User: The target is the UPF0173 metal-dependent hydrolase Atu1317: MKLTWLGHSAFRLENGSAKILIDPFFTGNPGFAGQDGKSAAEGITHILLTHGHGDHVGDTVQLARETGATVLANADLAAWLSAKGVAKVDMGNTGGTVHFDGFSVTFTNALHSSAQITEDGVSHSLGNANGLMLHFEDGPAVYHMGDTDIFSDMKLINELHQPDIGLVPIGDRFTMGGAVAALACQRFFKFQNVIPCHYGSFPIIDQTPDKFVAGMEGAEARVHTPKAGDTLSF

The starting nanobody, numbered sequentially along its chain, is: DVQLQASGGGSVQAGGSLRLSCVASQNINSFYRMGWYRQVPGSQRERVALITKTATIIAGSVEGRFTISRDNAKNSIYLQMNNLKPEDSAVYYCRAYSSGSYWGQGTQVTVSS

Modelled complex:
């Protein structure tokens, strides 16, 4: 499996024939600066969305149009994207599993909001915020937590799924901060590899992974702090 | 003290290949992370590749061209550099991580057009 952090919460995953973007926020993302959107989206088969905020949905409509990728979102966000012209849309909700060729995606809980405010000032609810649990036929299980606080049911998520790789929000302000995220990882999961995300993108959130790295004392070998654009192989 | 000996640098034409080696003075299983950095004169060292027990990390600028590997029996890590470009010209340093971090002496890579 290859995994590229694209900045903020955007990731590219490649495993076998599956080429997946998660939360592809490129345009207007300071954390994507210096990267090429065409290369990041080359040959993608699927786009997966954790929730309906603009800094996660990002360039999804344009990318789906250009690549023909299948977009997976919660039912409300999926309907919204279908109305915006996305041709291949699939859906689920918290607790549900969607099966694709070579992998599956389970929508986990996440403690966050999911909405967009249109130019007329109206807030449109776009379903529940989710984490995404990916299981591959041949490869590690990957848990993208989305945007969330720590919550006790993470224990059950680990019991059910035993994810090998964690993609963990650490930015504070709108998500759990680095120290709380480290507690979540240490208390509830047995990740072989952890990549912090949702930091350094905007001035209002934490700029470094330092609090997370400090809280992961004793597990340093499992914590990776790539630069945006770096690719990890597992 | 930990000693890291880097080798395999040299001059090559663009499109060519080189393989760098870094031999550690102790068992590399004692390090939780090792890797390669490079430095162009007047710039800071930049991370090129890292390797752990469970993962490798490749900088976006060299993805698809460079590969990092390890050989525990030889206490070594390697950097295979393919399709080399003039911008890859630098001094390459290996690094190892334990309670602190350790740097090897550099090996020069020069890529001509």

Advisor: All structures and binding effects here come from computed models of the complex, not from measurements.

User: Would R33N in the nanobody be a gain or a loss for binding?

Advisor: A large predicted loss. The binder's Arg33, in CDR1, hydrogen-bonds to the backbone of target Glu220 and Val223. With asparagine, no reliable binding mode emerges, probably because the shorter side chain cannot reach that backbone. The starting sequence remains the working design.

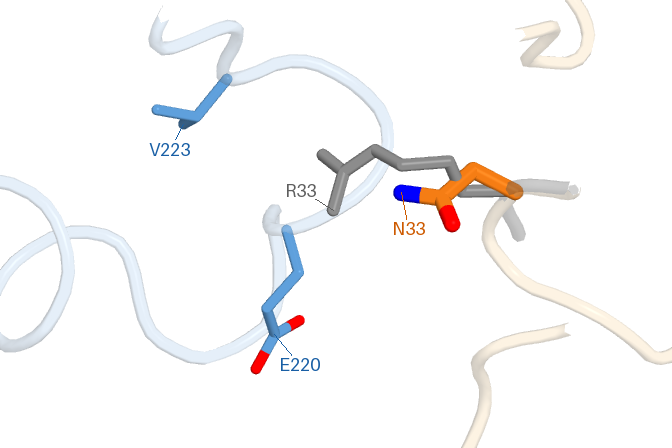
R33N overlaid on the starting pose near target Glu220 and Val223, with the old side chain gray, the new one orange and target residues blue. Throughout, dashed lines are the polar contacts of just the one model drawn; the description keeps to bonds found in a majority of the models.

User: What's the likely effect of Y32S+T54I?

Advisor: Likely a large loss in binding. Tyr32 in CDR1 rests against target Glu220 and Ala221, while Thr54 in CDR2 hydrogen-bonds to target Asn193. The variant cannot be placed with confidence. Serine offers less packing surface and isoleucine lacks a hydroxyl, so either could be responsible.

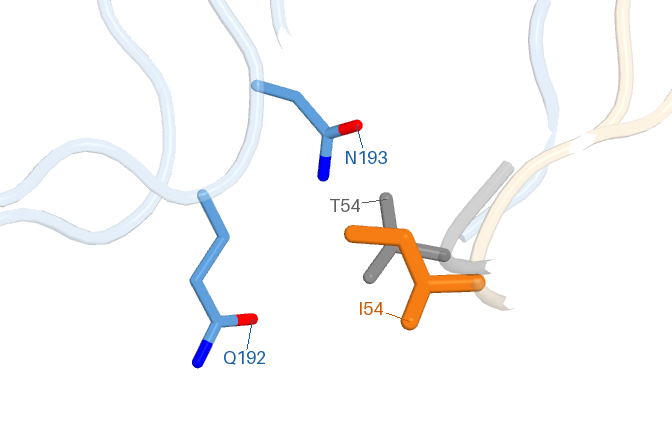
T54I overlaid on the starting pose, beside target Gln192 and Asn193.

User: By your best estimate, does R33N+I57E strengthen, weaken or preserve binding?

Advisor: It weakens binding greatly, by this estimate, leaving no dependable pose. Ile57 in CDR2 lies against target His224 and Leu232, a partly nonpolar patch that may suit a carboxylate poorly. However, R33N is very damaging alone, so glutamate's share is unclear.

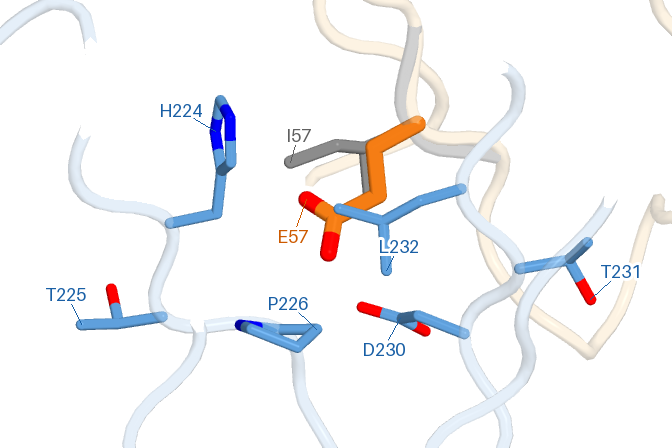
I57E overlaid on the starting pose, near target His224, Asp230 and Leu232.

User: Is Y32R neutral as far as binding goes?

Advisor: Yes, it is predicted to be neutral. Arginine leans on target Glu220 and Ala221 as tyrosine does, suggesting that its long carbon chain can replace the ring, with no evident benefit from the charge. The working design keeps Tyr32.

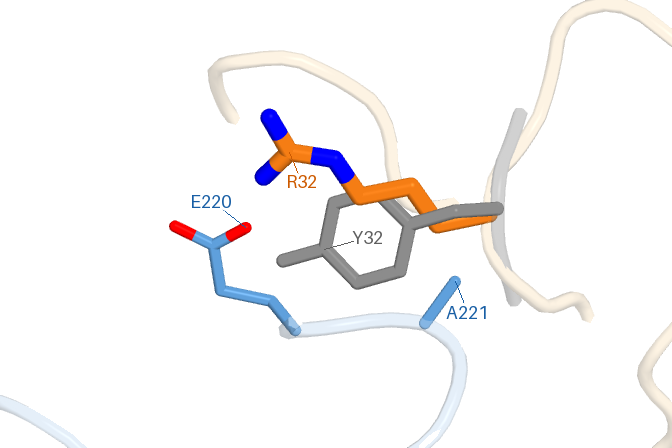
Y32R with target Glu220 and Ala221.

User: Would T56S+I58T be a gain or a loss?

Advisor: A predicted gain, and both changes enter the working design. Before and after, these CDR2 positions form backbone-to-backbone hydrogen bonds with a target strand, 56 with Ser233 and 58 with Thr231. Such pairing can accommodate different side chains, but the unchanged contacts don't explain the gain or show which change supplies it.

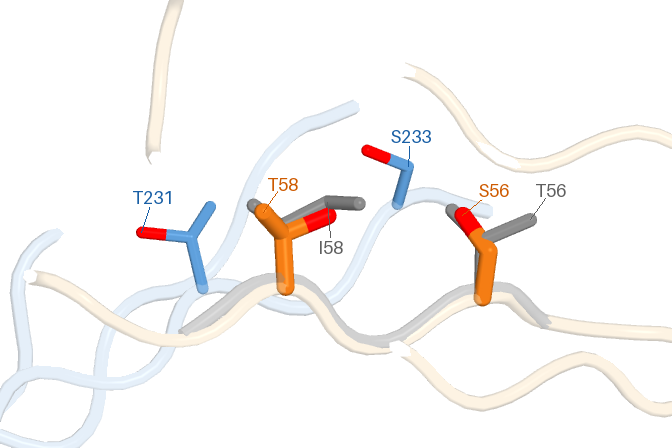
T56S+I58T with target Thr231 and Ser233.

User: What's the likely effect of I57L?

Advisor: Likely a gain in binding. Isoleucine contacts target His224 and Leu232, whereas leucine keeps Leu232 and trades His224 for Pro226 and Asp230. Branching farther from the backbone may let an equally hydrophobic side chain fit this patch better. Leu57 joins the working design.

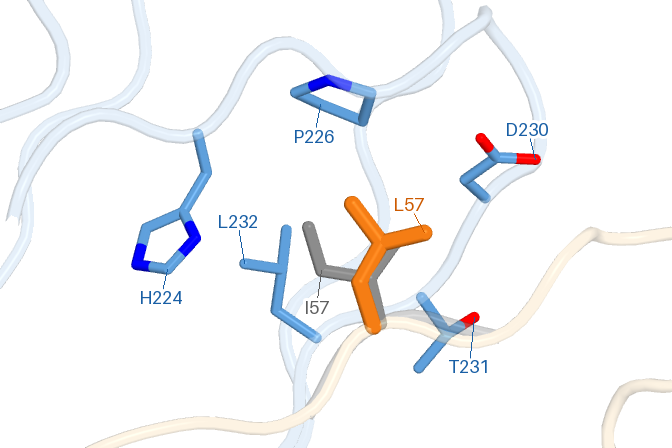
I57L among target His224, Pro226, Asp230 and Leu232.

User: Could you estimate whether Y32R+R33I+T54I+S56L strengthens, weakens or preserves binding?

Advisor: It weakens binding sharply, by this estimate, and no convincing complex emerges. The binder gives up the side chains that hydrogen-bond to target Glu220, Val223 and Asn193. That makes R33I and T54I plausible causes, though neither is isolated; Y32R is neutral alone in the starting design.

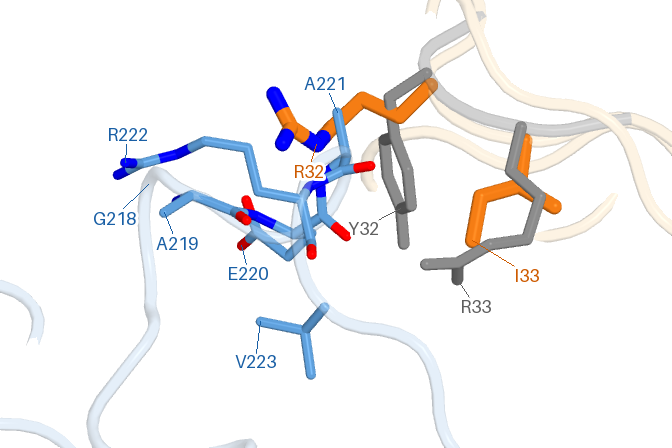
Y32R+R33I overlaid on the earlier pose, near target Glu220, Ala221 and Val223.

User: Is T54I+S56V+L57G+A59L neutral for binding?

Advisor: No, it's predicted to be highly detrimental, with no trustworthy pose. Within CDR2, Ile54 cannot supply threonine's bond to target Asn193, and Gly57 has no side chain to cover target Pro226 and Leu232. Leu59 adds bulk where alanine only grazes target Asp230. Any of the four changes could contribute.

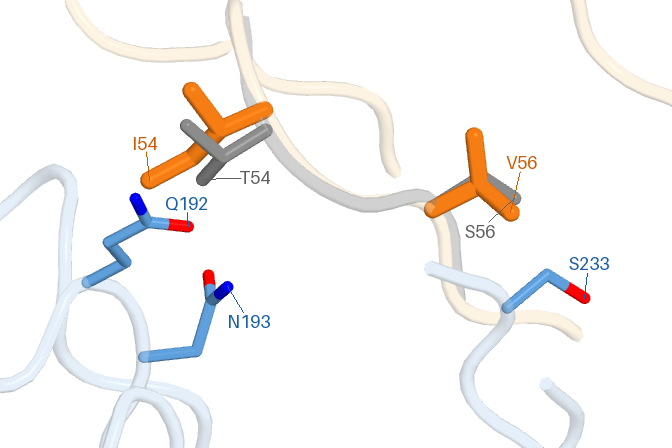
T54I+S56V overlaid on the earlier pose, near target Gln192, Asn193 and Ser233.

User: Would Y97K be a gain or a loss?

Advisor: Neither one, in the prediction. This CDR3 position makes no persistent contact with the target as tyrosine or lysine, which probably explains its tolerance. The working design keeps Tyr97.

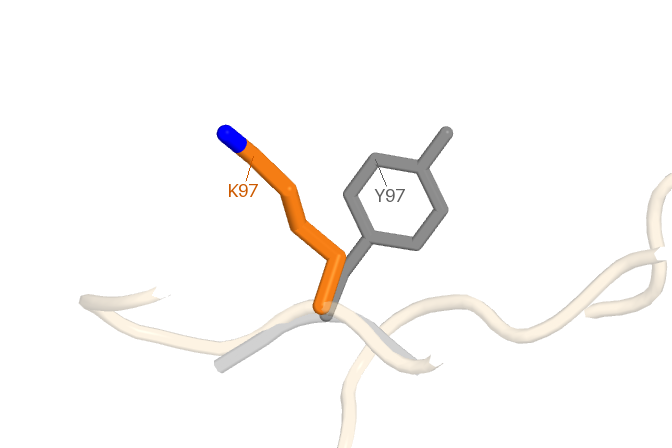
Y97K, with no target residue near enough to be drawn.

User: What's the likely effect of L57E+T58I?

Advisor: Likely a large loss in binding, with the nanobody's placement becoming uncertain. T58I restores a residue that pairs with target Thr231 in the starting design, so suspicion falls on L57E. It would replace hydrophobic packing against target Pro226 and Leu232 with a negative charge beside target Asp230.

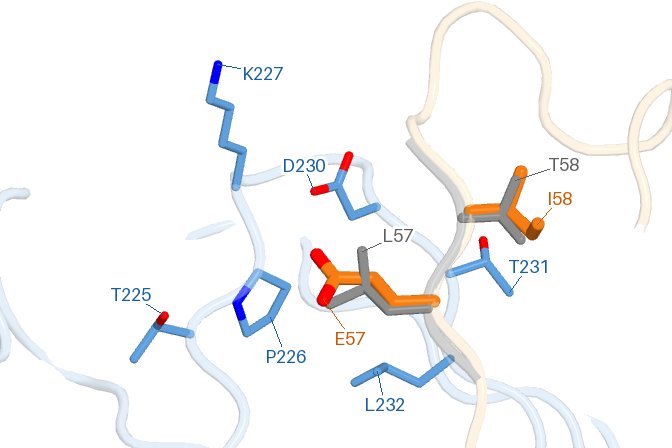
L57E+T58I near target Pro226, Asp230, Thr231 and Leu232.

User: What's your best estimate for Y32F+T58I+Y97K+S101E: stronger, weaker or preserved binding?

Advisor: Stronger, by this estimate, and all four changes enter the working design. The binder's Phe32 still sits against target Glu220 and Ala221, so tyrosine's hydroxyl appears dispensable. Ile58 keeps the backbone bond to target Thr231, and CDR3 positions 97 and 101 have no lasting target contact before or after. These contacts don't reveal the source of the gain.

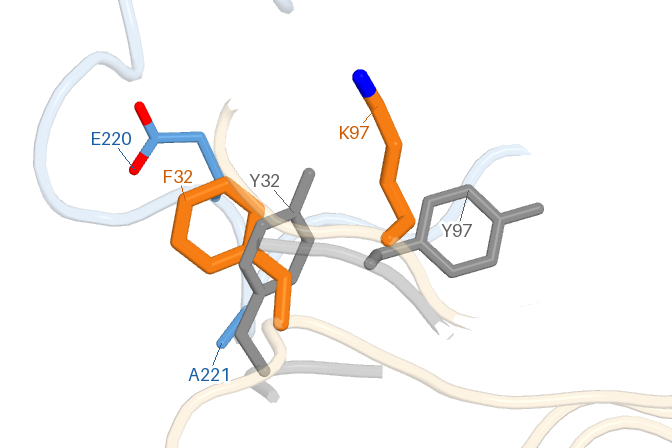
Y32F+Y97K, with target Glu220 and Ala221.

User: Is T54R+A55S+S56N+I58L neutral?

Advisor: No, it's expected to be very detrimental, and the models settle on no clear pose. Arginine may be too large where the binder's Thr54 bonds to target Asn193, and serine adds polarity where its Ala55 meets target Phe234. The other two changes could disturb the strand pairing, but the effects can't be separated.

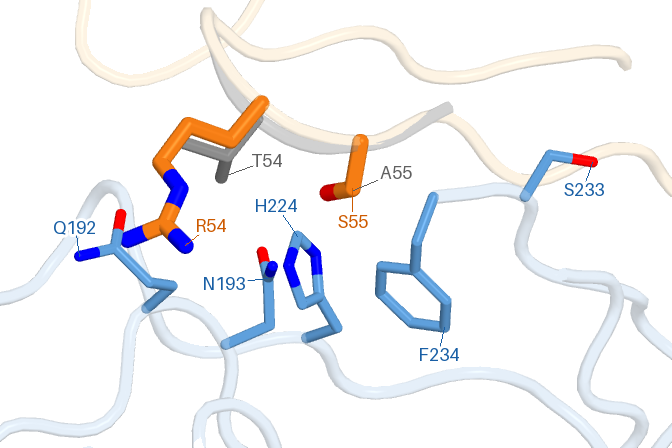
T54R+A55S overlaid on the earlier pose, near target Asn193 and Phe234.

User: Would I58Q be a gain or a loss?

Advisor: Neither one, as modelled. Glutamine keeps the backbone bond to target Thr231, consistent with the main chain mattering most here. The salt bridge from binder Glu63 to target Lys2 disappears without an evident net cost. Ile58 stays in the working design.

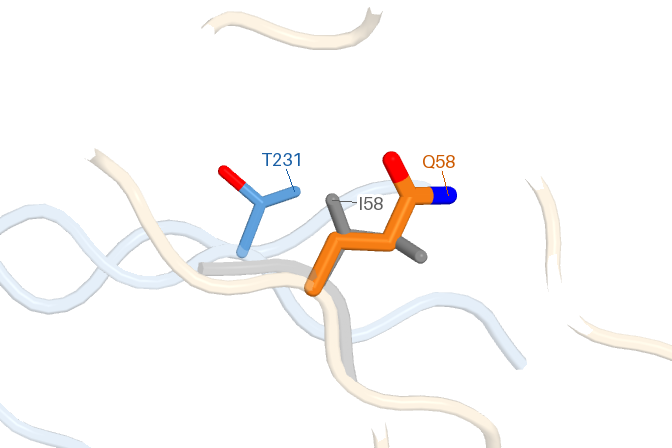
I58Q beside target Thr231.

User: What's the likely effect of F32K+R33N+T54N+A55W?

Advisor: Likely a large loss in binding. The binder's Lys32 and Asn33 no longer hold target Glu220, Ala221 and Val223. Its Asn54 loses the bond to target Asn193 and only brushes Ser233 and Phe234. Trp55 extends alanine's contact with target Phe234 to His224 and Leu232, but that apparently cannot offset the lost interactions.

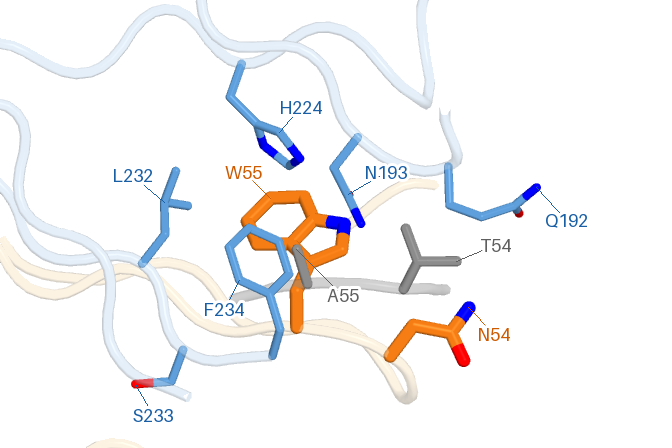
A55W+T54N among target Asn193, His224, Leu232 and Phe234.

User: Would you estimate that R33L+L57F strengthens, weakens or preserves binding?

Advisor: It weakens binding greatly, by this estimate, with no reliable docking arrangement. Leucine cannot reproduce arginine's hydrogen bonds to target Glu220 and Val223, and phenylalanine may crowd the patch around target Pro226 and Leu232. Losing Arg33 could be enough, so the ring's own effect is unknown.

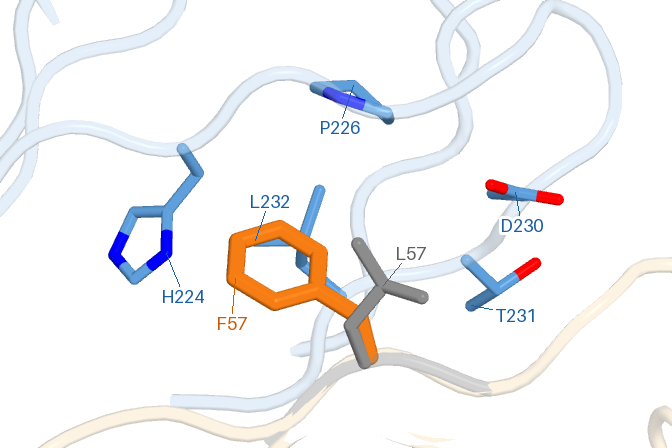
L57F overlaid on the earlier pose, near target Pro226, Asp230 and Leu232.

User: Which design comes out best overall?

Advisor: The working design, carrying Y32F+T56S+I57L+Y97K+S101E, has a confidently modelled interface and is predicted to bind far better than the start: DVQLQASGGGSVQAGGSLRLSCVASQNINSFFRMGWYRQVPGSQRERVALITKTASLIAGSVEGRFTISRDNAKNSIYLQMNNLKPEDSAVYYCRAKSSGEYWGQGTQVTVSS

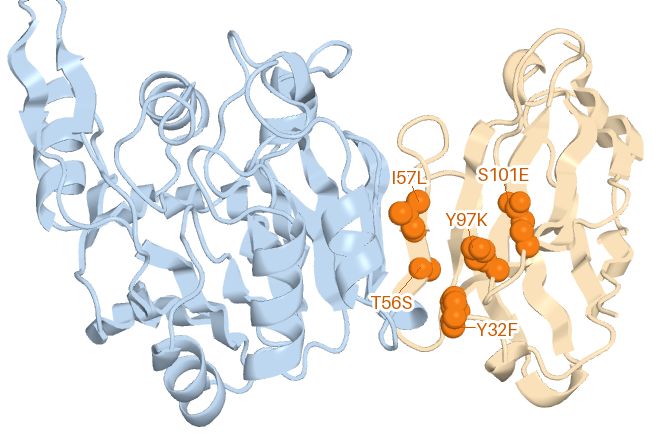
The whole final complex, with the target pale blue, the binder pale orange and side chains that differ from the start as orange spheres.

User: What does this target want from a binder?

Advisor: The predictions favor a CDR2 that pairs with the target's terminal strand, through backbone bonds from binder positions 56 and 58 to Ser233 and Thr231. Serine suits 56, while 58 accepts isoleucine, threonine or glutamine. Between them, leucine is preferred to isoleucine at 57, against target Pro226, Asp230 and Leu232.

In CDR1, they favor Arg33 for reaching the target backbone, and a side chain with ample packing surface at 32, such as phenylalanine, tyrosine or arginine. The best design also keeps small, polar Thr54 against target Asn193 and Ala55 against target Phe234, though neither is varied alone. In the unchanged framework, Arg47 bonds to target Thr225 and Asp230, Gly60 to Asp230, and Glu63 to Lys2.

The predictions argue most directly against losing Arg33. Less certainly, since the evidence comes from combined changes, they disfavor replacing Thr54 or putting glutamate or glycine at 57.